# Reading a nanobody interface with a PilZ domain protein, swap by swap

The target was a PilZ domain-containing protein from Pseudomonadaceae.

Target sequence: MNERRKLERHHVSSSLEVYDLDSGELLGRVVDLHTEGLMLLSERPIELNRAWALQVNLPMTLNGVSEFMLDAESRWHRESMAGGQYWTGLQFTHLPDESRRCIERMVSSR

Starting nanobody sequence: EVQLVESGGGLVQPGGSLRLSCAASGFTFSDSNMHWVRQAPGKGLEWIGRISDGGSTNYAPSLKSLVTISRDNSKNTLYLQMNSLRAEDTATYYCVRIGMFNEDDAPEHWGQGTTVTVSS

Predicted complex (target, then binder):
Amino acid sequence: MNERRKLERHHVSSSLEVYDLDSGELLGRVVDLHTEGLMLLSERPIELNRAWALQVNLPMTLNGVSEFMLDAESRWHRESMAGGQYWTGLQFTHLPDESRRCIERMVSSR
Amino acid sequence: EVQLVESGGGLVQPGGSLRLSCAASGFTFSDSNMHWVRQAPGKGLEWIGRISDGGSTNYAPSLKSLVTISRDNSKNTLYLQMNSLRAEDTATYYCVRIGMFNEDDAPEHWGQGTTVTVSS
């Protein structure tokens, strides 16, 4: 697993934002989240079948955590009917224990 | 054939409330996670929230205090309650069915949208 350097937080967001740890660029915003993966909404298509090292920034602190990190693979995307927006499904390939606990708290229902 | 039909939009004054409906058919509604999204004229999509098949909700943080998503599985109907409406809530509202992990067979299904105009 990568021991990548944590990205500095430079703004406050009202949503869960997902950043590419390698480039520092915003990939999109989380629209669904499970312990096995997440779904993004983005303004550009995300390359499929690619490994990503990601940082997810929380809009607020949850049990002392304001972000978490993971590795995922992009599995599919769809262009929305409105155009210019993309849904992307990412399957987790490595989920550190701290990140797993954070996700479990957020998805404690079904 | 999957069909999603939104209704309940219209003209509403600032500060008002409105409930949108989404009638679903052509799939097992009770097993599906459902989403609401909106698009203001000339702007990108804004995700509002999701309700799981078990009824658990997750909302965009900026909208969490203003909206409530619910479902009635006996009527195959998804709802969006909106309160304290403001001009920036003017948009076309869509219900969306999309699977998270079913890559090849998880098609994106959108309704045709219902338009909400907030104007004094």

All structures and binding changes described here are computational predictions, not experimental observations.

## 1. Ile98Pro + Phe101Ile

With Ile98Pro + Phe101Ile in the binder's CDR3 loop, predicted binding was weaker than for the starting design. The start remained the reference, meaning the best design so far, from which each mutant was made. Neither could be placed reliably on the target, so contacts could not explain the difference.

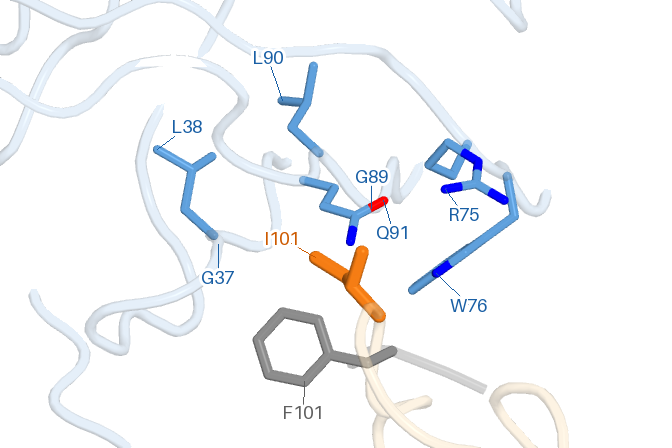
Phe101Ile is shown with the old side chain gray, the new one orange, and target residues including Leu38, Trp76 and Gln91 blue. Dashes in these pictures mark polar contacts in a single prediction; the discussion ignores those that don't recur across predictions.

## 2. Phe101Asp + Glu108Tyr

The CDR3 mutant Phe101Asp + Glu108Tyr was inferior by the score and was dropped. It traded a ring for an acid at one position and an acid for a ring at the other, and its placement stayed uncertain.

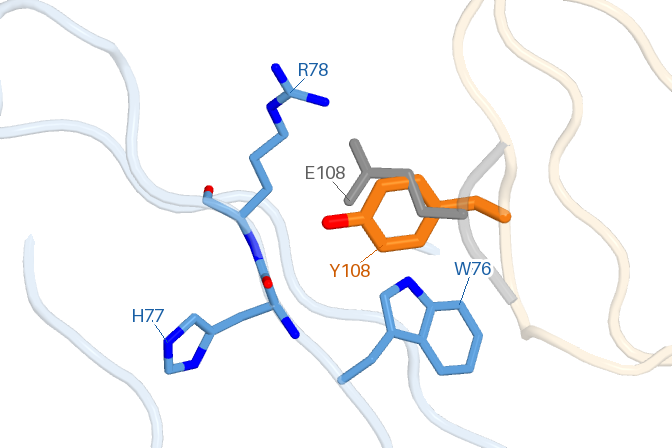
Glu108Tyr is shown near target Trp76, His77 and Arg78, with the old binder laid onto the new pose.

## 3. Ser52Tyr

Ser52Tyr reduced predicted binding and was not kept. A bulky phenol replaced a small hydroxyl side chain in CDR2, but there was no dependable structure to show whether size was the problem.

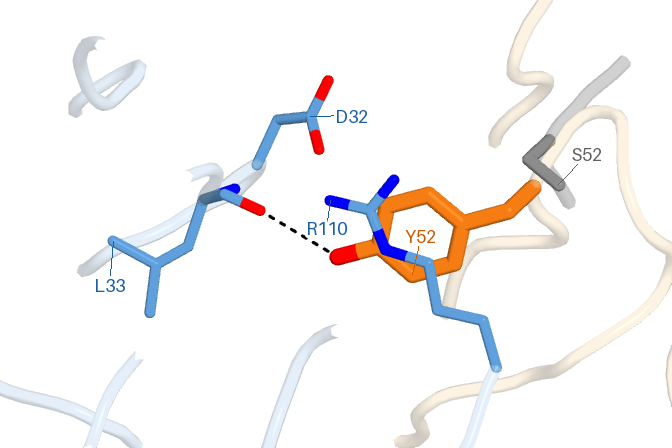
Ser52Tyr appears with target Asp32, Leu33 and Arg110.

## 4. Asn33Pro + Glu103Ala

The mutant Asn33Pro + Glu103Ala was expected to be a weaker binder, so the reference stood. Constraining the CDR1 backbone while removing a negative charge from CDR3 left the binding mode unresolved.

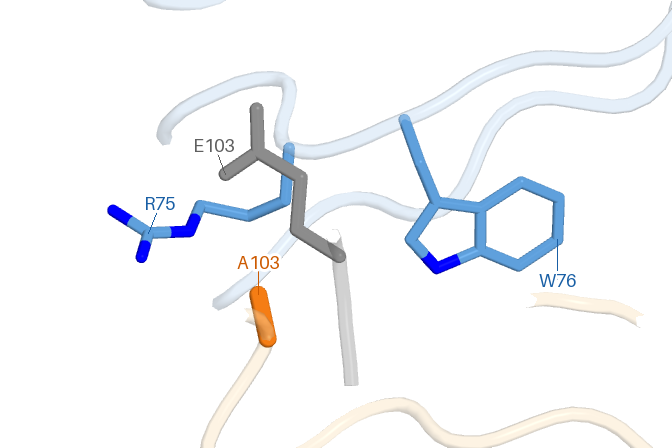
Glu103Ala appears with target Arg75 and Trp76.

## 5. Asn33Ala + Ala106Asp

For Asn33Ala + Ala106Asp, predicted binding was weaker, and the pair was discarded. CDR1 lost an amide and CDR3 gained an acid, with no trustworthy contacts to implicate either swap.

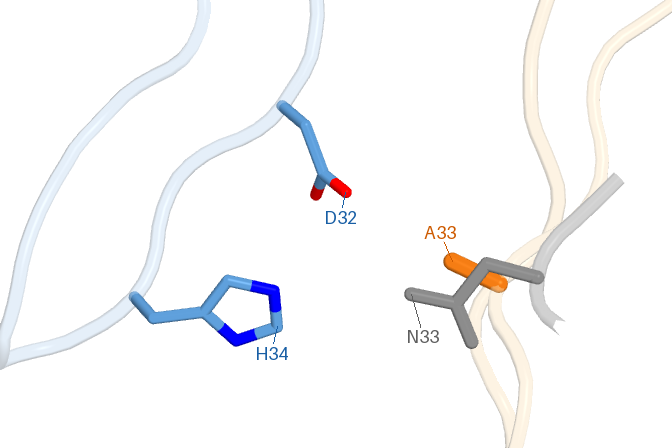
Asn33Ala is drawn beside target Asp32 and His34.

## 6. Ser56Ala + Phe101Pro

Ser56Ala + Phe101Pro was inferior by the score, leaving the start as the reference. The swaps removed a CDR2 hydroxyl and a CDR3 aromatic ring, but the complex was too uncertain to interpret.

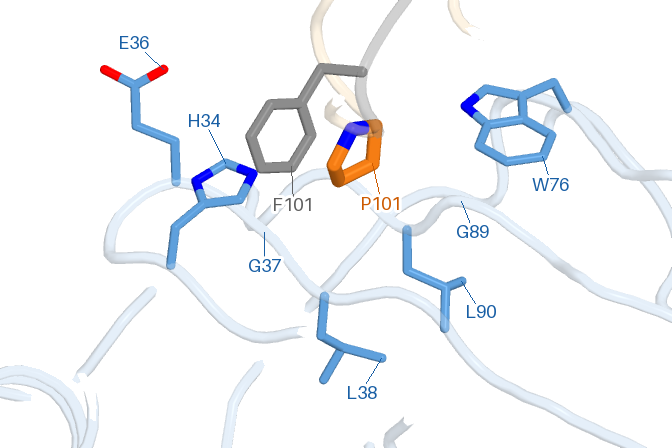
Phe101Pro is drawn among target residues including His34, Leu38 and Trp76.

## 7. Asp104Pro

With Asp104Pro alone, predicted binding was far stronger, and this mutant became the reference. The nanobody now had a well-defined position on the target. Its Pro104, in CDR3, rested against target Trp76 and made a backbone hydrogen bond to target Arg78.

Proline offers a nonpolar ring that suits the flat face of tryptophan, and it restricts the backbone. It may therefore have both supplied a contact and held CDR3 in a useful shape. Losing the charge could also have helped, although the old aspartate's contacts were unknown.

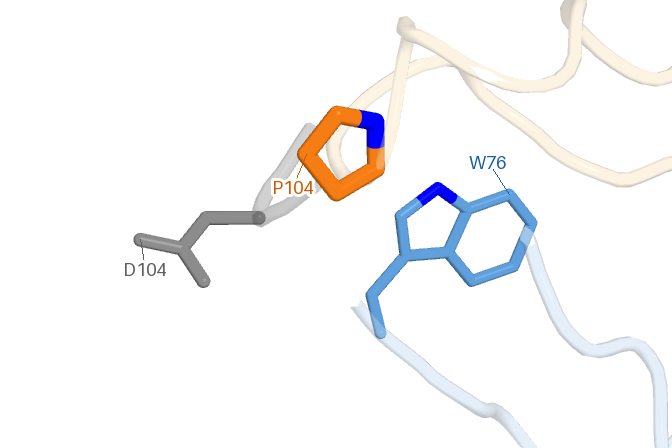
Asp104Pro is shown beside target Trp76, with the old binder laid onto the new pose.

## 8. Asn58Tyr + Phe101Ser

Asn58Tyr + Phe101Ser greatly reduced predicted binding and was rejected. In the reference, binder Asn58 in CDR2 hydrogen-bonded to target Asp32 and the backbone of target Leu33. Binder Phe101 nestled among target His34, Glu36, Gly37, Leu38 and Gln91, while its backbone bonded to target Trp76.

The mutant could no longer be placed reliably. Serine is too small to fill the space of a phenyl ring, and tyrosine may have disturbed the CDR2 hydrogen bonds. Either swap could have been responsible.

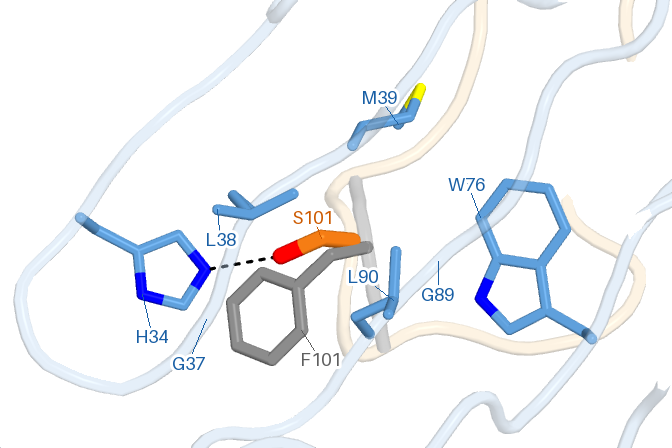
Phe101Ser appears among target residues including His34, Leu38, Met39 and Trp76.

## 9. Arg50His

The CDR2 mutant Arg50His was expected to be a much weaker binder and was set aside. Binder Arg50 had lain against target Asp32 and formed a salt bridge with it, whereas the mutant had no clear binding mode. Histidine is shorter and mostly uncharged at neutral pH, so it probably could not sustain that pairing.

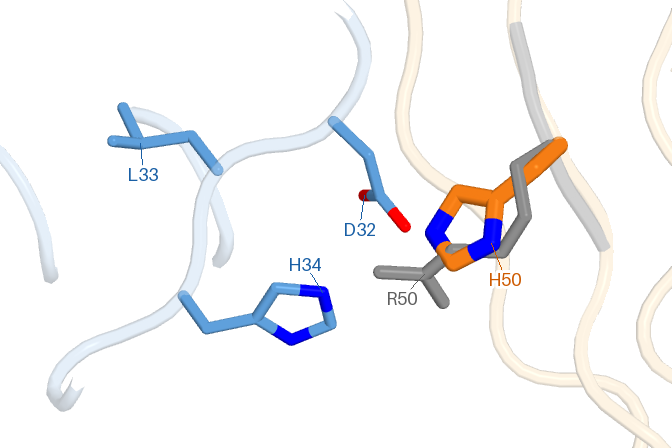
Arg50His is shown with target Asp32, Leu33 and His34, with the mutant laid onto the earlier design's pose.

## 10. Met100Gln + Phe101Thr

After Met100Gln + Phe101Thr, predicted binding was far weaker, and the reference was retained. Both original CDR3 side chains had pressed against target His34, with the phenylalanine also reaching target Leu38 and its neighbors. More polar replacements plausibly covered this patch less well, though the mutant's own contacts could not be established.

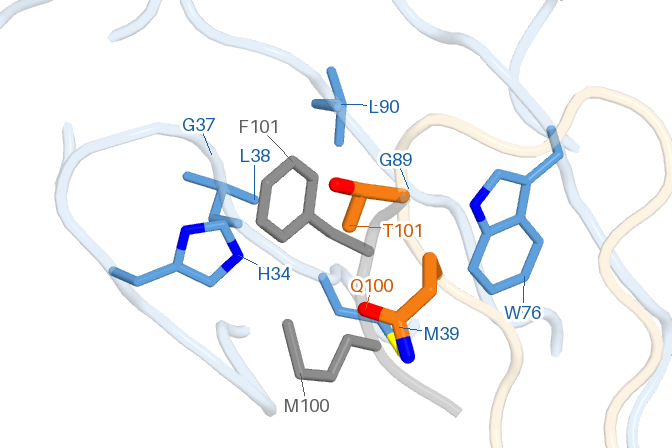
Met100Gln + Phe101Thr is drawn with target residues including His34, Leu38 and Trp76.

## 11. Gly99Ala + Phe101Leu

Gly99Ala + Phe101Leu was markedly inferior by the score and went no further. Binder Gly99 had only grazed target Met39, and after the swaps the placement became uncertain. An added methyl group may have crowded or reshaped CDR3. Alternatively, leucine, though hydrophobic, may have lacked the broad, flat surface that binder Phe101 had presented to target His34 and Leu38.

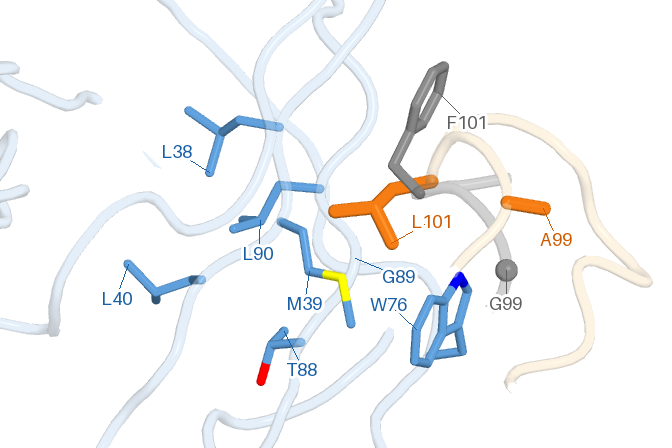
Gly99Ala + Phe101Leu appears with target residues including Leu38, Met39 and Trp76.

## 12. Phe101Tyr + Glu108Asp

Predicted binding of Phe101Tyr + Glu108Asp was sharply reduced, and neither swap was kept. Binder Glu108 in CDR3 had formed a salt bridge with target Arg78. It had also lain against target Met81 and Trp87, hydrogen-bonding to the methionine's backbone and to the tryptophan.

Both swaps looked conservative, yet no reliable complex emerged. Aspartate keeps the charge but is one carbon shorter, so it may have fallen short of those partners. Tyrosine's extra hydroxyl may also have fitted poorly where phenylalanine had sat.

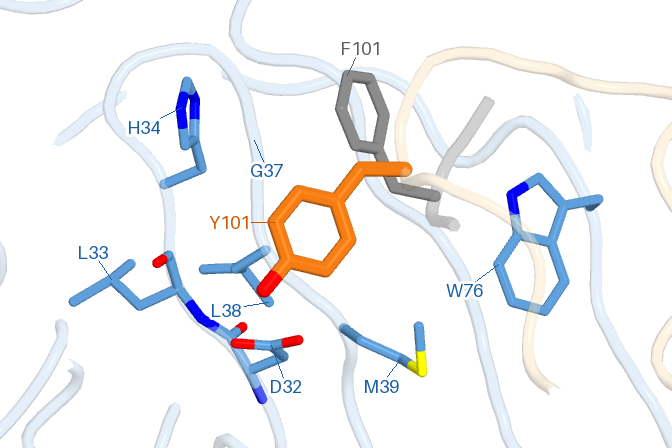
Phe101Tyr is shown among target residues including Asp32, His34, Leu38 and Trp76.

## 13. Gly99Ile + Ala106Asp

Gly99Ile + Ala106Asp made predicted binding much weaker, so the reference held. Binder Gly99 had brushed target Met39, and binder Ala106 had bonded through its backbone to target Arg78. An acid near that arginine might seem attractive, but the mutant gave no dependable structure to support a salt bridge. Both mutants that replaced the glycine fared badly, hinting that CDR3 needed its small size or flexibility, although neither tested it alone.

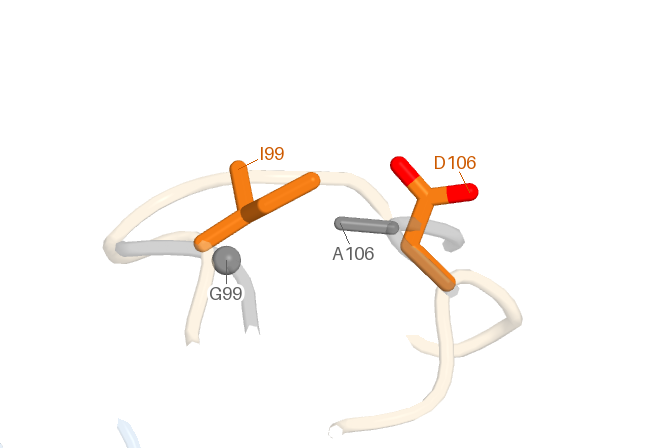
Gly99Ile + Ala106Asp is shown with no target residue close enough to be drawn.

## 14. Arg50Leu

Arg50Leu was far inferior by the score and was discarded. Leucine could offer nonpolar contact but no salt bridge to target Asp32, and the binding mode became undefined. Together with Arg50His, this single swap suggested that the CDR2 position depended on arginine's positive charge, its reach, or both.

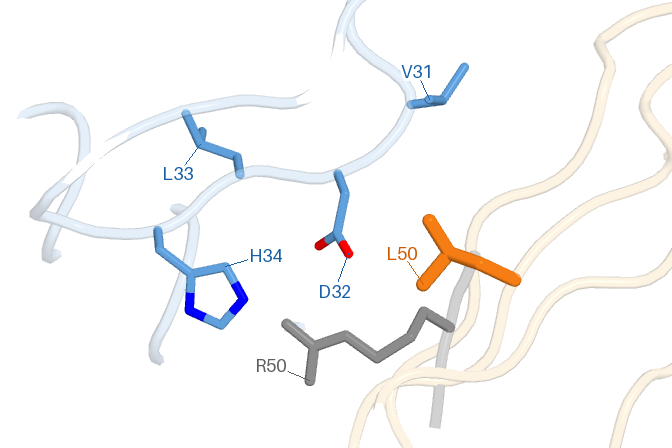
Arg50Leu is drawn beside target Val31, Asp32, Leu33 and His34.

## 15. Asn33Tyr + Ile98Leu

Asn33Tyr + Ile98Leu improved predicted binding, and both swaps joined Asp104Pro in the new reference. In CDR1, binder Asn33 had made no steady contact, and its tyrosine replacement only skimmed target Asp32. In CDR3, binder Ile98 had leaned on target Trp87, whereas leucine reached target Met39 as well.

Elsewhere, binder Phe101 gained contact with target Met39, and binder Leu45 in the framework gained a backbone hydrogen bond to target Gln85. Leucine branches farther from the backbone than isoleucine, which may have suited the nonpolar methionine and tryptophan surface. Because the swaps came together, neither could take the credit alone.

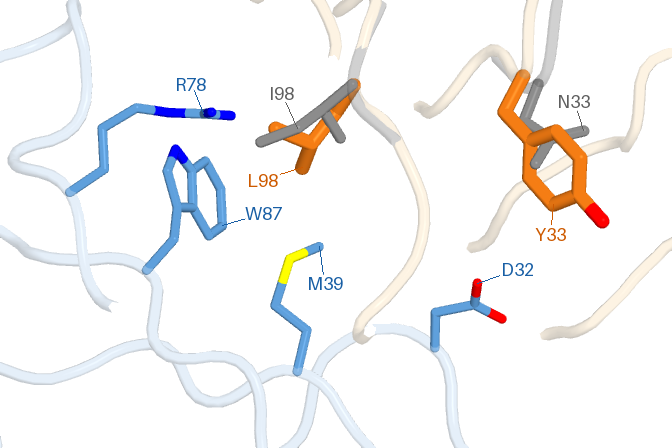
Asn33Tyr + Ile98Leu appears with target Asp32, Met39, Arg78 and Trp87.

## 16. Phe101Tyr + Pro104Asp

The mutant Phe101Tyr + Pro104Asp was expected to be a far weaker binder and was not carried forward. It removed the proline that had rested on target Trp76 and added a hydroxyl to the ring beside target Leu38 and Met39. As with every earlier design carrying binder Asp104, its placement was uncertain. Undoing Asp104Pro was thus a likely cause, though tyrosine may have contributed.

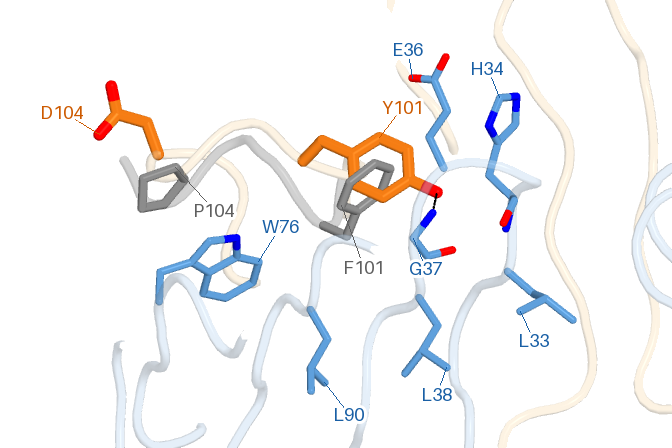
Phe101Tyr + Pro104Asp is shown with target residues including His34, Leu38 and Trp76.

## 17. Asn58Leu + Phe101Trp

With Asn58Leu + Phe101Trp, predicted binding was stronger, and the mutant became the reference. Binder Asn58 had hydrogen-bonded to target Asp32 and Leu33 and touched target Val107. Leucine gave up those bonds and lay against all three residues plus target Met106. Binder Trp101 kept phenylalanine's contacts, reached target Leu90 and added a backbone hydrogen bond with target Asp32.

Binder Ser56 and Thr57 gained hydrogen bonds to the backbone of target Ser108, and binder Ala60 met target Ser14. In exchange, binder Leu45 lost its hydrogen bond to target Gln85, and binder Trp47 and Arg50 lost their packing against target Asp32, though the salt bridge survived. Broader nonpolar contact from the larger ring and the leucine plausibly outweighed these losses, but their separate effects were unknown.

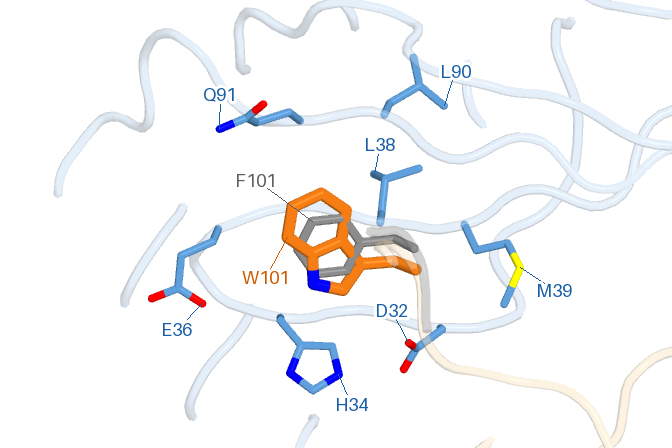
Phe101Trp is drawn among target residues including Asp32, His34, Met39 and Leu90.

## The best design and what the target favors

The best design carried Asn33Tyr + Asn58Leu + Ile98Leu + Phe101Trp + Asp104Pro, and its predicted binding was far stronger than that of the start.

Final nanobody sequence: EVQLVESGGGLVQPGGSLRLSCAASGFTFSDSYMHWVRQAPGKGLEWIGRISDGGSTLYAPSLKSLVTISRDNSKNTLYLQMNSLRAEDTATYYCVRLGMWNEPDAPEHWGQGTTVTVSS

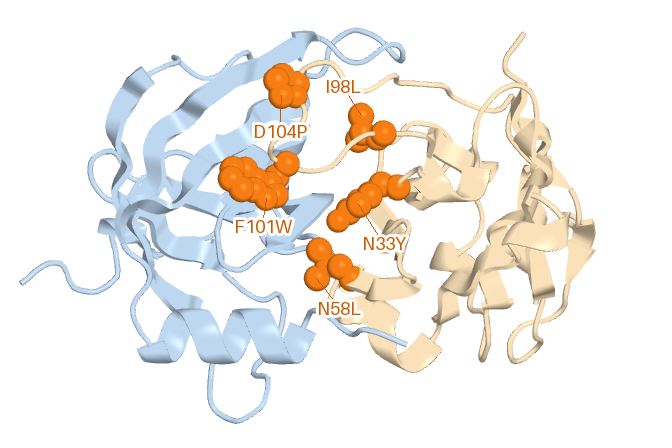
The whole final complex is shown with the target pale blue, the binder pale orange, and side chains that differ from the start as orange spheres.

The predictions most clearly favored two binder residues, each tested by single swaps: proline at 104, against target Trp76, and arginine at 50, paired with target Asp32. Paired swaps gave less direct support for tryptophan at binder position 101, among target His34, Leu38, Met39 and Leu90. They likewise favored leucine at binder position 98, against target Met39 and Trp87, and at 58, beside target Met106 and Val107.

The favored design also kept Gly99, Met100 against target His34, and the long acidic Glu108 against target Met81 and Trp87. Its framework widened the interface, with binder Trp47 on target Val30 and Val31 and binder residues 60 to 63 around target Ser14 and Ser15, although these positions were never varied.

In the binder, the predictions argued against aspartate at 104 and against shorter, uncharged residues at 50. More tentatively, they disfavored adding bulk at 99, shortening the acid at 108, or putting a smaller residue or tyrosine at 101. Overall, they favored a constrained CDR3 presenting a large aromatic ring, supported by a CDR2 salt bridge and nonpolar packing.